Side chains at the interface of a minibinder and a DUF1905 protein

The target is a DUF1905 domain-containing protein, and its sequence here may represent a single domain: MSKYEFDARIIKHEGLDAGYIEFPYVVEKEFGKKGQVKVKAFFDGLLYRGSLVKMGHDCHIIGLTKEICKKIGKNSGDIVHVIIEEDLEERTIEIPAELLERLSADGTAMELFEKLSYTHKKEYVQWIMSAKKEKTRIQQIEKAVEMIKNRRKEP

The starting design is a helical minibinder of 83 residues: SEEELRRLKEQAEDIRIVAEQIEKELENKGLLSEELRRLFNEVRRLLKEFAERSNKREIFEKLAKLMMKVRVKYQIAIMKANQ

Predicted structure:
């Protein structure tokens, strides 16, 4: 398991209240991937699970939001100690396509679903996916949308 | 120069790949807001202009600036969803 440790200067995003740092290794060689690579990053020991991305620069970068910078007591121009390792177990939730379609058809439902915590989103998805028959799963999707619209955090 | 043009084309392709990946991630997670949809549409529009027009450097600068804005909004959306 590869771990990358280095110091980097926080670079300001033009016109935005956020920064980024450059990853000083060739991501394609280190991870065998193009585009984004999901990582665990430690900024002065503060864990952030995010992505290395290449966006018109010679190297991949990873962002530091205003919140991250505030927590570590640093700003653009400061040096941060960085530890990065690939995140093979990222905390993500695969939203069933049919649920996503139904939430997207109702902007209020989508907005309320977006505001749910990881745990609450996971509970809805797991409840829906526990249905063995497709017909039952579709019915649970309909019920989930209604529960979310009524601001219910769990099924 | 020919070398600069090649570099700009490579960088634009890097942007295209990342934009596609993060838009799909946001959609899959139910985090693709109307505002973000509009920004990704603008990214695609600028990529098309970049491919078709001769003033590559000028268009690329707009594309890169927009994409940095998109990336920050993406990061905020992901961080908020994880709380």
């Amino acid at each position: 398991m590869s771990k990358y440790e280095f110091d980097a200067r926080i670079i300001k995003h033009e016109g935005l209240d956020a920064g980024y740092i450059e990853f000083p290794y060739v991501v394609e060689k280190e991870f065998g991937k193009k585009g984004q690579v999901k990582v665990k990053a430690f900024f002065d020991g503060l864990l952030y699970r995010g992505s290395l991305v290449k966006m018109g620069h010679d190297c991949h970068i990873i962002g530091l939001t205003k919140e991250i910078c505030k927590k570590i007591g640093k700003n653009s121009g400061d040096i941060v100690h960085v530890i990065i390792e690939e995140d093979l177990e990222e905390r993500t939730i695969e939203i069933p396509a049919e649920l996503l379609e139904r939430l997207s058809a109702d902007g209020t439902a989508m907005e309320l679903f977006e505001k749910l915590s990881y745990t609450h989103k996971k509970e809805y998805v797991q409840w829906i996916m526990s249905a063995k028959k497709e017909k039952t799963r579709i019915q649970q999707i309909e019920k989930a949308v209604e529960m979310i619209k009524n601001r219910r955090k769990e099924p | 120069s020919e070398e600069e043009l090649r570099r700009l084309k490579e960088q634009a392709e890097d942007i295209r790949i990342v934009a596609e990946q993060i838009e799909k991630e946001l959609e899959n997670k139910g985090l693709l807001s109307e505002e973000l949809r509009r920004l990704f549409n603008e990214v695609r529009r600028l990529l098309k202009e970049f491919a078709e027009r001769s003033n590559k450097r000028e268009i690329f600068e707009k594309l890169a600036k927009l994409m940095m804005k998109v990336r920050v909004k993406y990061q905020i959306a992901i961080m908020k969803a994880n709380q």

The site spans target strands carrying K38, Y48, S51, V53 and G63, along with neighboring loops that include K34 to Q36 and K54 to D58. The binder meets it with its first and third helices. Every structure here is computed, and every verdict on binding comes from a calculated assessment of the interface, with nothing measured. All edits are to the binder. Each mutant is made from, and compared with, the best design so far, which we call the template.

What happens with Q75M? In the third helix, binder Q75 hydrogen-bonds to target Y48 and the backbone of G63, and rests against both and T65.

Prediction: The mutant ranks lower, and the calculation cannot place it reliably. Methionine has a similar length but no amide, so the missing hydrogen bonds are a likely cause.

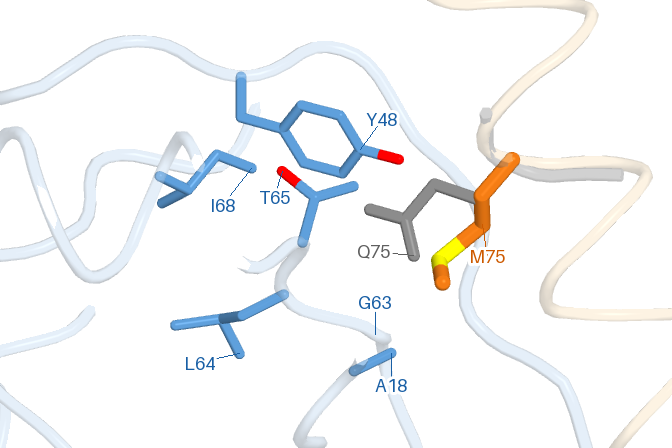
Q75M near target Y48, G63 and T65, with the old side chain gray, the new one orange and target residues blue. Here and below, any dashes link polar atoms that lie close in one sampled model; the text counts only contacts that most of the models share.

How does M67L fare? Binder M67, also in the third helix, lies against target M55.

Prediction: This is a large predicted loss, with no dependable model of the complex. Leucine is hydrophobic too, but its shorter, branched shape may fit where it meets M55 less well than a flexible methionine.

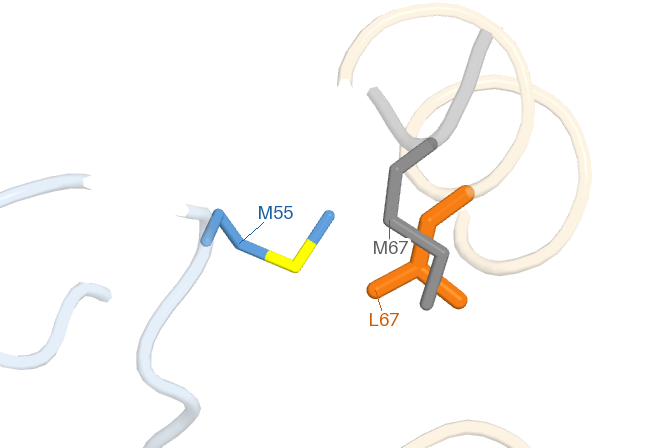
M67L beside target M55.

What about Q75A, which puts a methyl group where the glutamine bonds to target Y48 and G63?

Prediction: It is a poorer predicted binder, and its placement is uncertain. A long and a short nonpolar replacement both fall behind, which suggests that the polar tip of glutamine matters.

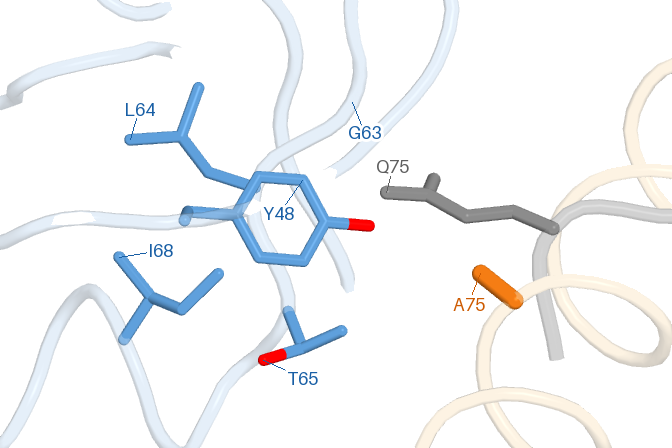
Q75A with target Y48, G63 and T65.

What does Q21D do? Binder Q21, in the first helix, hydrogen-bonds to the target backbone at K34 and Q36.

Prediction: The ranking is about the same, and the template stays. Aspartate loses the bond to target K34 but keeps one to the Q36 backbone and packs against that residue, which may be enough to compensate.

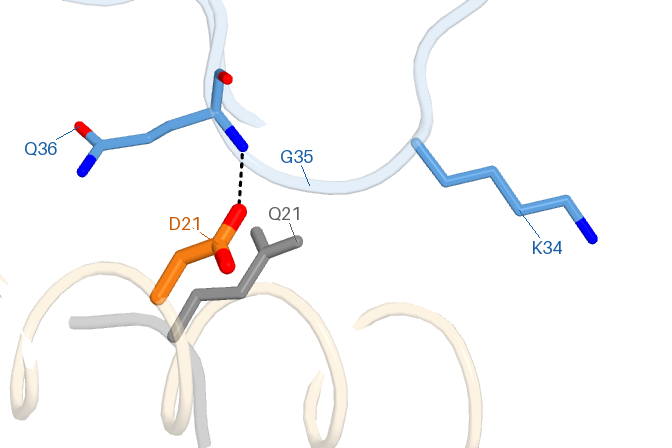
Q21D alongside target K34, G35 and Q36.

Does G30K make a difference? Binder G30 sits in a loop and only grazes target I95, M110 and E114.

Prediction: There is no appreciable change, and the edit is not kept. The lysine finds no lasting partner on the target, as we might expect at the margin of an interface.

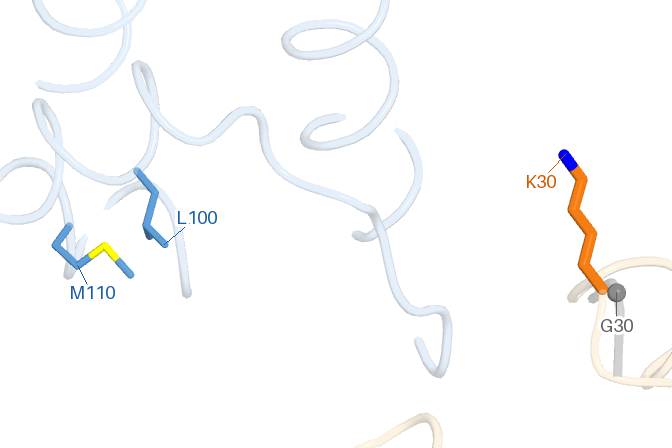
G30K with target L100 and M110.

What if D14A, L31K, R71D and Y74Q come together? Binder D14 forms a salt bridge with target K54, and the loop residue L31 brushes target E114 and K121. In the third helix, R71 lies on target V53 and M55, while Y74 hydrogen-bonds to target Q36 and K38.

Prediction: The calculation strongly disfavors this mutant and gives no trustworthy arrangement for it. Disturbing contacts on both helices probably costs too much, but we cannot single out one edit.

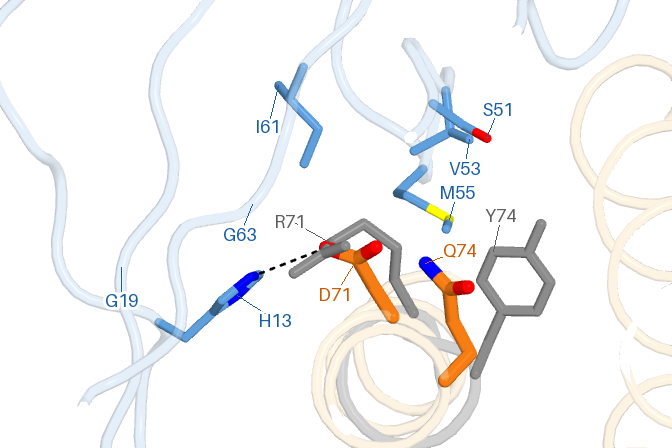
R71D and Y74Q near target S51, V53, M55 and G63.

Where does Q11K rank? In the first helix, binder Q11 touches target G56 and hydrogen-bonds to its backbone.

Prediction: It ranks higher and becomes the template. Lysine still touches target G56 but trades the hydrogen bond for a salt bridge with D58, and binder R71 gains packing against target H13. A positive charge plausibly suits this acidic spot on the loop.

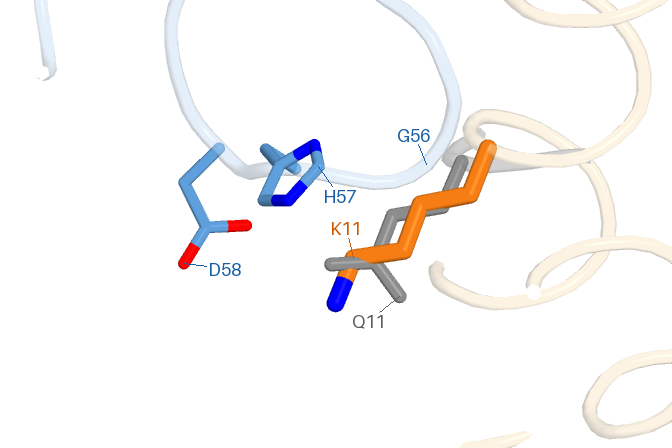
Q11K beside target G56, H57 and D58.

What follows from E25H? Binder E25, in the first helix, hydrogen-bonds to target Q36 and forms a salt bridge with K38, while lying near the target's like-charged E90.

Prediction: A large predicted loss follows, and the new contacts cannot be read with confidence. Histidine is mostly neutral, so it probably cannot replace the charge pairing with target K38.

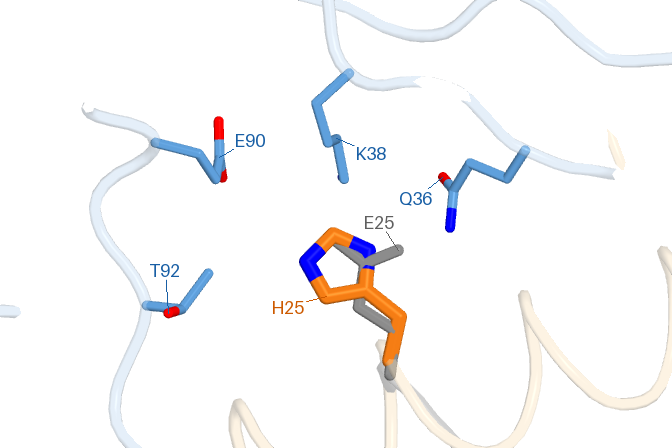
E25H laid onto the earlier design's pose, with target Q36, K38, E90 and T92.

How does R71Y compare? Binder R71 now hydrogen-bonds to target H13 and lies against H13, V53 and M55.

Prediction: The mutant is a far better predicted binder, so the template now carries Y71 along with K11. Tyrosine packs against target V53, M55 and G63 and hydrogen-bonds to the backbone of S51 and G63. Its ring likely suits the nonpolar patch while its hydroxyl satisfies the strand backbones. Binder Q21 also gains contact with target G35, and V72 with target H13, although Q75 stops packing against target Y48.

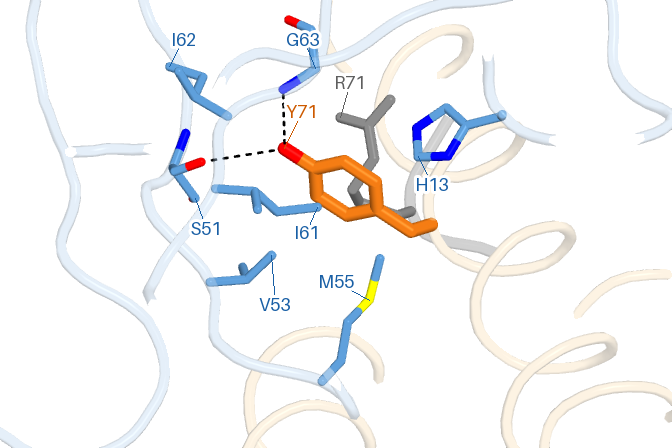
R71Y among target H13, S51, V53, M55 and G63.

What would you expect of I15R? Binder I15, in the first helix, leans on target M55.

Prediction: The calculation disfavors it. Arginine keeps the contact and even adds a hydrogen bond to the M55 backbone, so the contacts alone do not explain the loss.

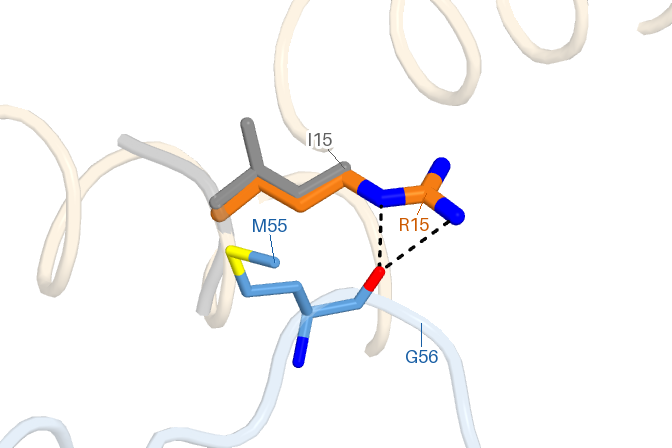
I15R next to target M55 and G56.

How do D14P, E25R, Y74F and Q83E fare together? Binder D14 touches target K54, E25 pairs with target Q36 and K38, and Y74 hydrogen-bonds to those two and target S51. The binder's terminal Q83 skims target E67.

Prediction: This mutant ranks far lower. R25 hydrogen-bonds to target Q36 and S51 but brings positive charge beside K38, E83 brings negative charge near target E67, and F74 loses the tyrosine's hydrogen bonds. P14 still touches target K54, though proline tends to disrupt helices. Any of these could contribute.

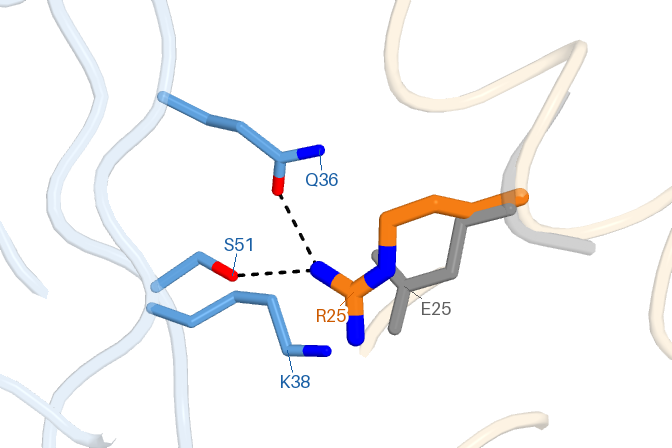
E25R with target Q36, K38 and S51.

What is the effect of V18W? Binder V18, midway along the first helix, nestles against target G35 and V53.

Prediction: The predicted loss is large. Tryptophan reaches target Q36, V53 and M55, but binder Q21 loses its packing with target G35, and binder M67 with target M55. The bulky ring may be crowding its neighbors out of place.

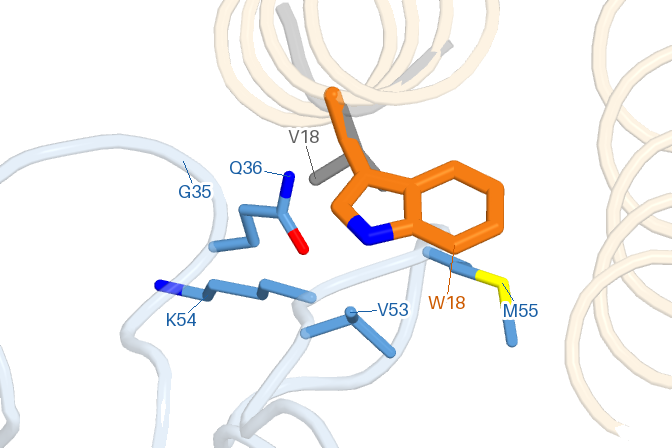
V18W among target G35, Q36, V53 and M55.

And D14E, V18L, E25Q and K29G, all in the first helix? Binder D14 meets target K54, V18 meets target G35 and V53, and E25 bonds to target Q36 and K38. Binder K29 sits near target K38, pairs with E90 and touches E114.

Prediction: Together they make a much poorer predicted binder. E14 forms a salt bridge with target K54, and L18 contacts target V53 and M55, but Q25 and G29 hardly reach the target. Binder Y74 also loses its bond to target K38. The lost polar contacts may outweigh the additions, though the edits cannot be separated.

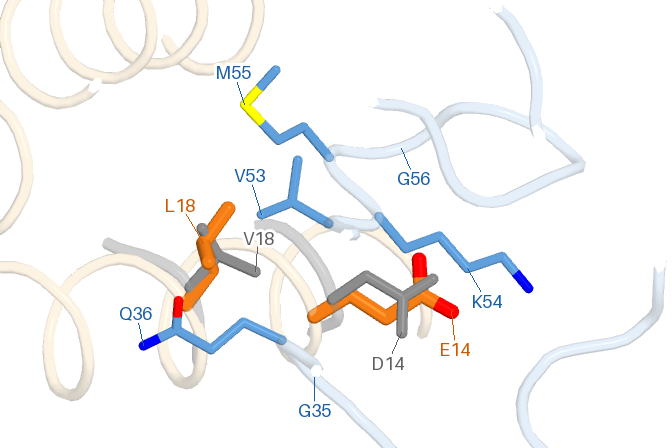
V18L and D14E near target G35, V53, K54 and M55.

What does M67W bring, placing a broad ring where the binder's methionine meets target M55?

Prediction: It ranks far below the template. Tryptophan still touches M55, but binder K11 loses its salt bridge to target D58, and Y71 its packing with target G63. Taken with M67L, this suggests a space suited to a slender, flexible side chain.

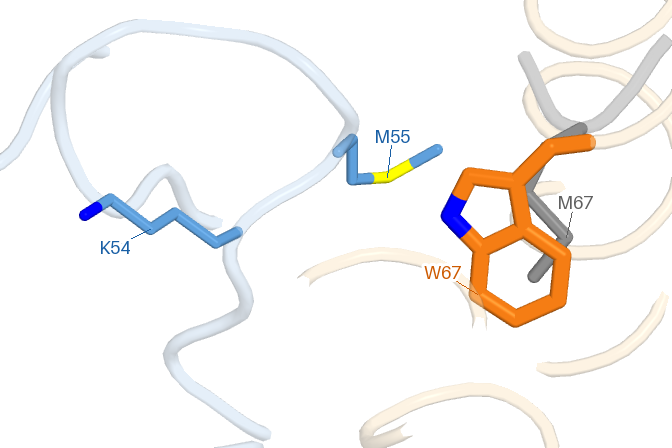
M67W beside target K54 and M55.

Does I17S matter? Binder I17, in the first helix, makes only glancing contact with target G35.

Prediction: It gives a predicted loss. Serine has no persistent target contact, while binder V18 loses its packing with target G35 and E25 its hydrogen bond to target Q36. The effect may be indirect, with isoleucine helping to hold the helix in position.

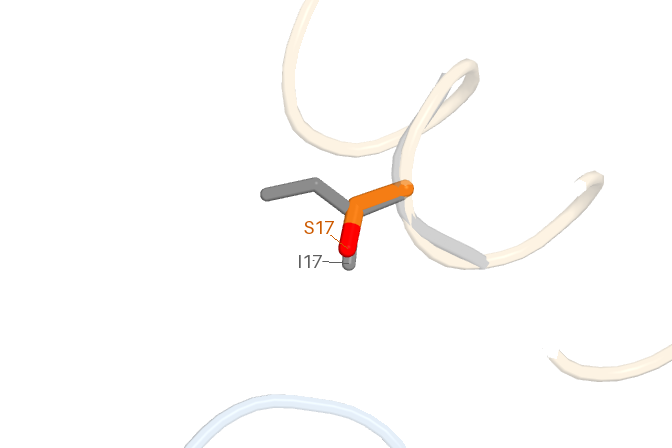
I17S with the old binder laid onto the new pose, and no target residue near enough to draw.

How does M68Y rank? In the template, binder M68 of the third helix only lightly touches target H13, L16 and M55.

Prediction: It ranks about level, so methionine stays. Tyrosine settles against target H13, L16, Y20, M55, H57 and I61, while binder V72 loses its packing with H13. The contacts do not show why such broad coverage earns nothing.

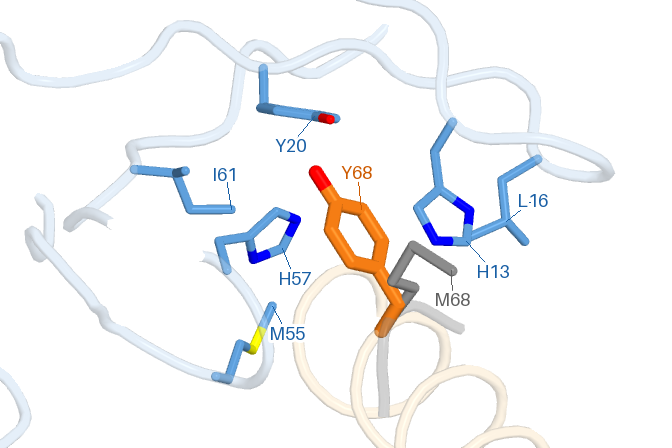
M68Y among target H13, L16, Y20, M55, H57 and I61.

What comes of I17V, E25L, E27K and I76V? Binder I17 and I76 just brush target G35 and T65, respectively. E25 bonds to target Q36 and K38, and its helix neighbor E27 rests on target L100.

Prediction: The combination is strongly disfavored by the calculation. V17 and K27 keep similar contacts, and V76 has no stable one. L25 touches target K38 without a salt bridge, and binder Y74 loses its bonds to target Q36 and K38. Losing the glutamate is a plausible cause, given E25H, but this mutant does not isolate it.

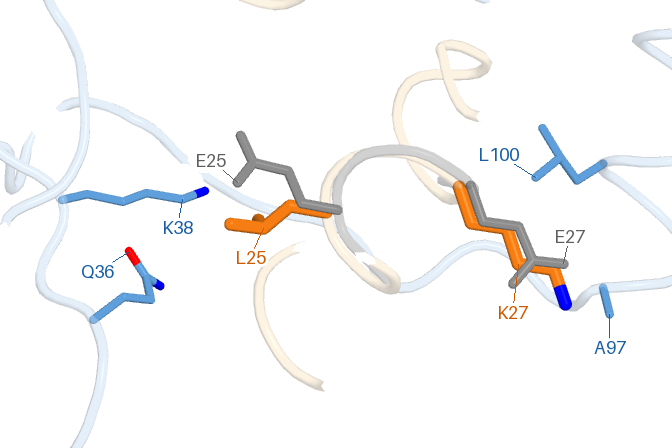
E25L and E27K with target Q36, K38, A97 and L100.

What about R7V, I22L, E27R and N82F? In the first helix, binder R7 forms a salt bridge with target D58, I22 grazes target Q36, and E27 lies on target L100. N82, ending the third helix, scarcely reaches target R49.

Prediction: This is a predicted gain, and all four edits enter the template. L22 packs against target Q36 and F82 against target R91 and T92, while V7 and R27 make no sustained target contact. Binder K29 gains contact with target T92, though Q21 loses its packing with target G35 and Y74 its bond to target K38. The added packing may outweigh the losses, but no single edit can take the credit.

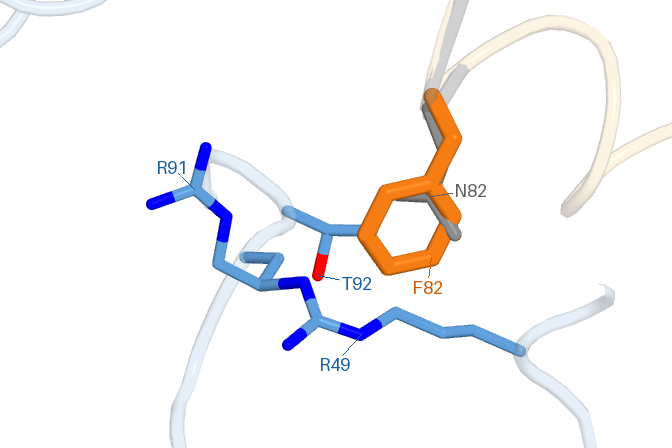
N82F with the old binder laid onto the new pose, near target R49, R91 and T92.

The best design of the series carries R7V, Q11K, I22L, E27R, R71Y and N82F. It ranks far higher than the start, and its interface is confidently predicted. Its sequence is: SEEELRVLKEKAEDIRIVAEQLEKELRNKGLLSEELRRLFNEVRRLLKEFAERSNKREIFEKLAKLMMKVYVKYQIAIMKAFQ

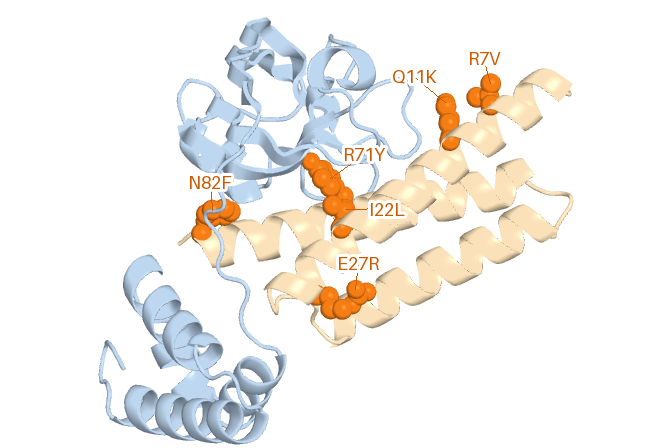
The final complex, with the target pale blue, the binder pale orange and side chains that differ from the start as orange spheres.

What, then, does this target want? On the binder's third helix, the predictions favor tyrosine at 71, covering target V53 and M55 while bonding to the backbone of S51 and G63. They favor a flexible methionine at 67 against target M55, and a glutamine amide at 75 for target Y48 and G63. On the first helix, they favor lysine at 11 near target D58, a compact valine at 18, and glutamate at 25 for target Q36 and K38. Binder Y74, L22 and F82 also make contacts in the best model, though these positions change only alongside others.

The predictions argue against bulky rings at binder positions 18 and 67, leucine at 67, nonpolar replacements at 75, and giving up the negative charge at 25. They also prefer isoleucine to arginine at 15 and to serine at 17. Positions 21, 30 and 68 tolerate the one alternative tried at each. Extra contacts alone do not ensure a predicted gain, so judge each side chain by its fit and by what happens to its neighbors.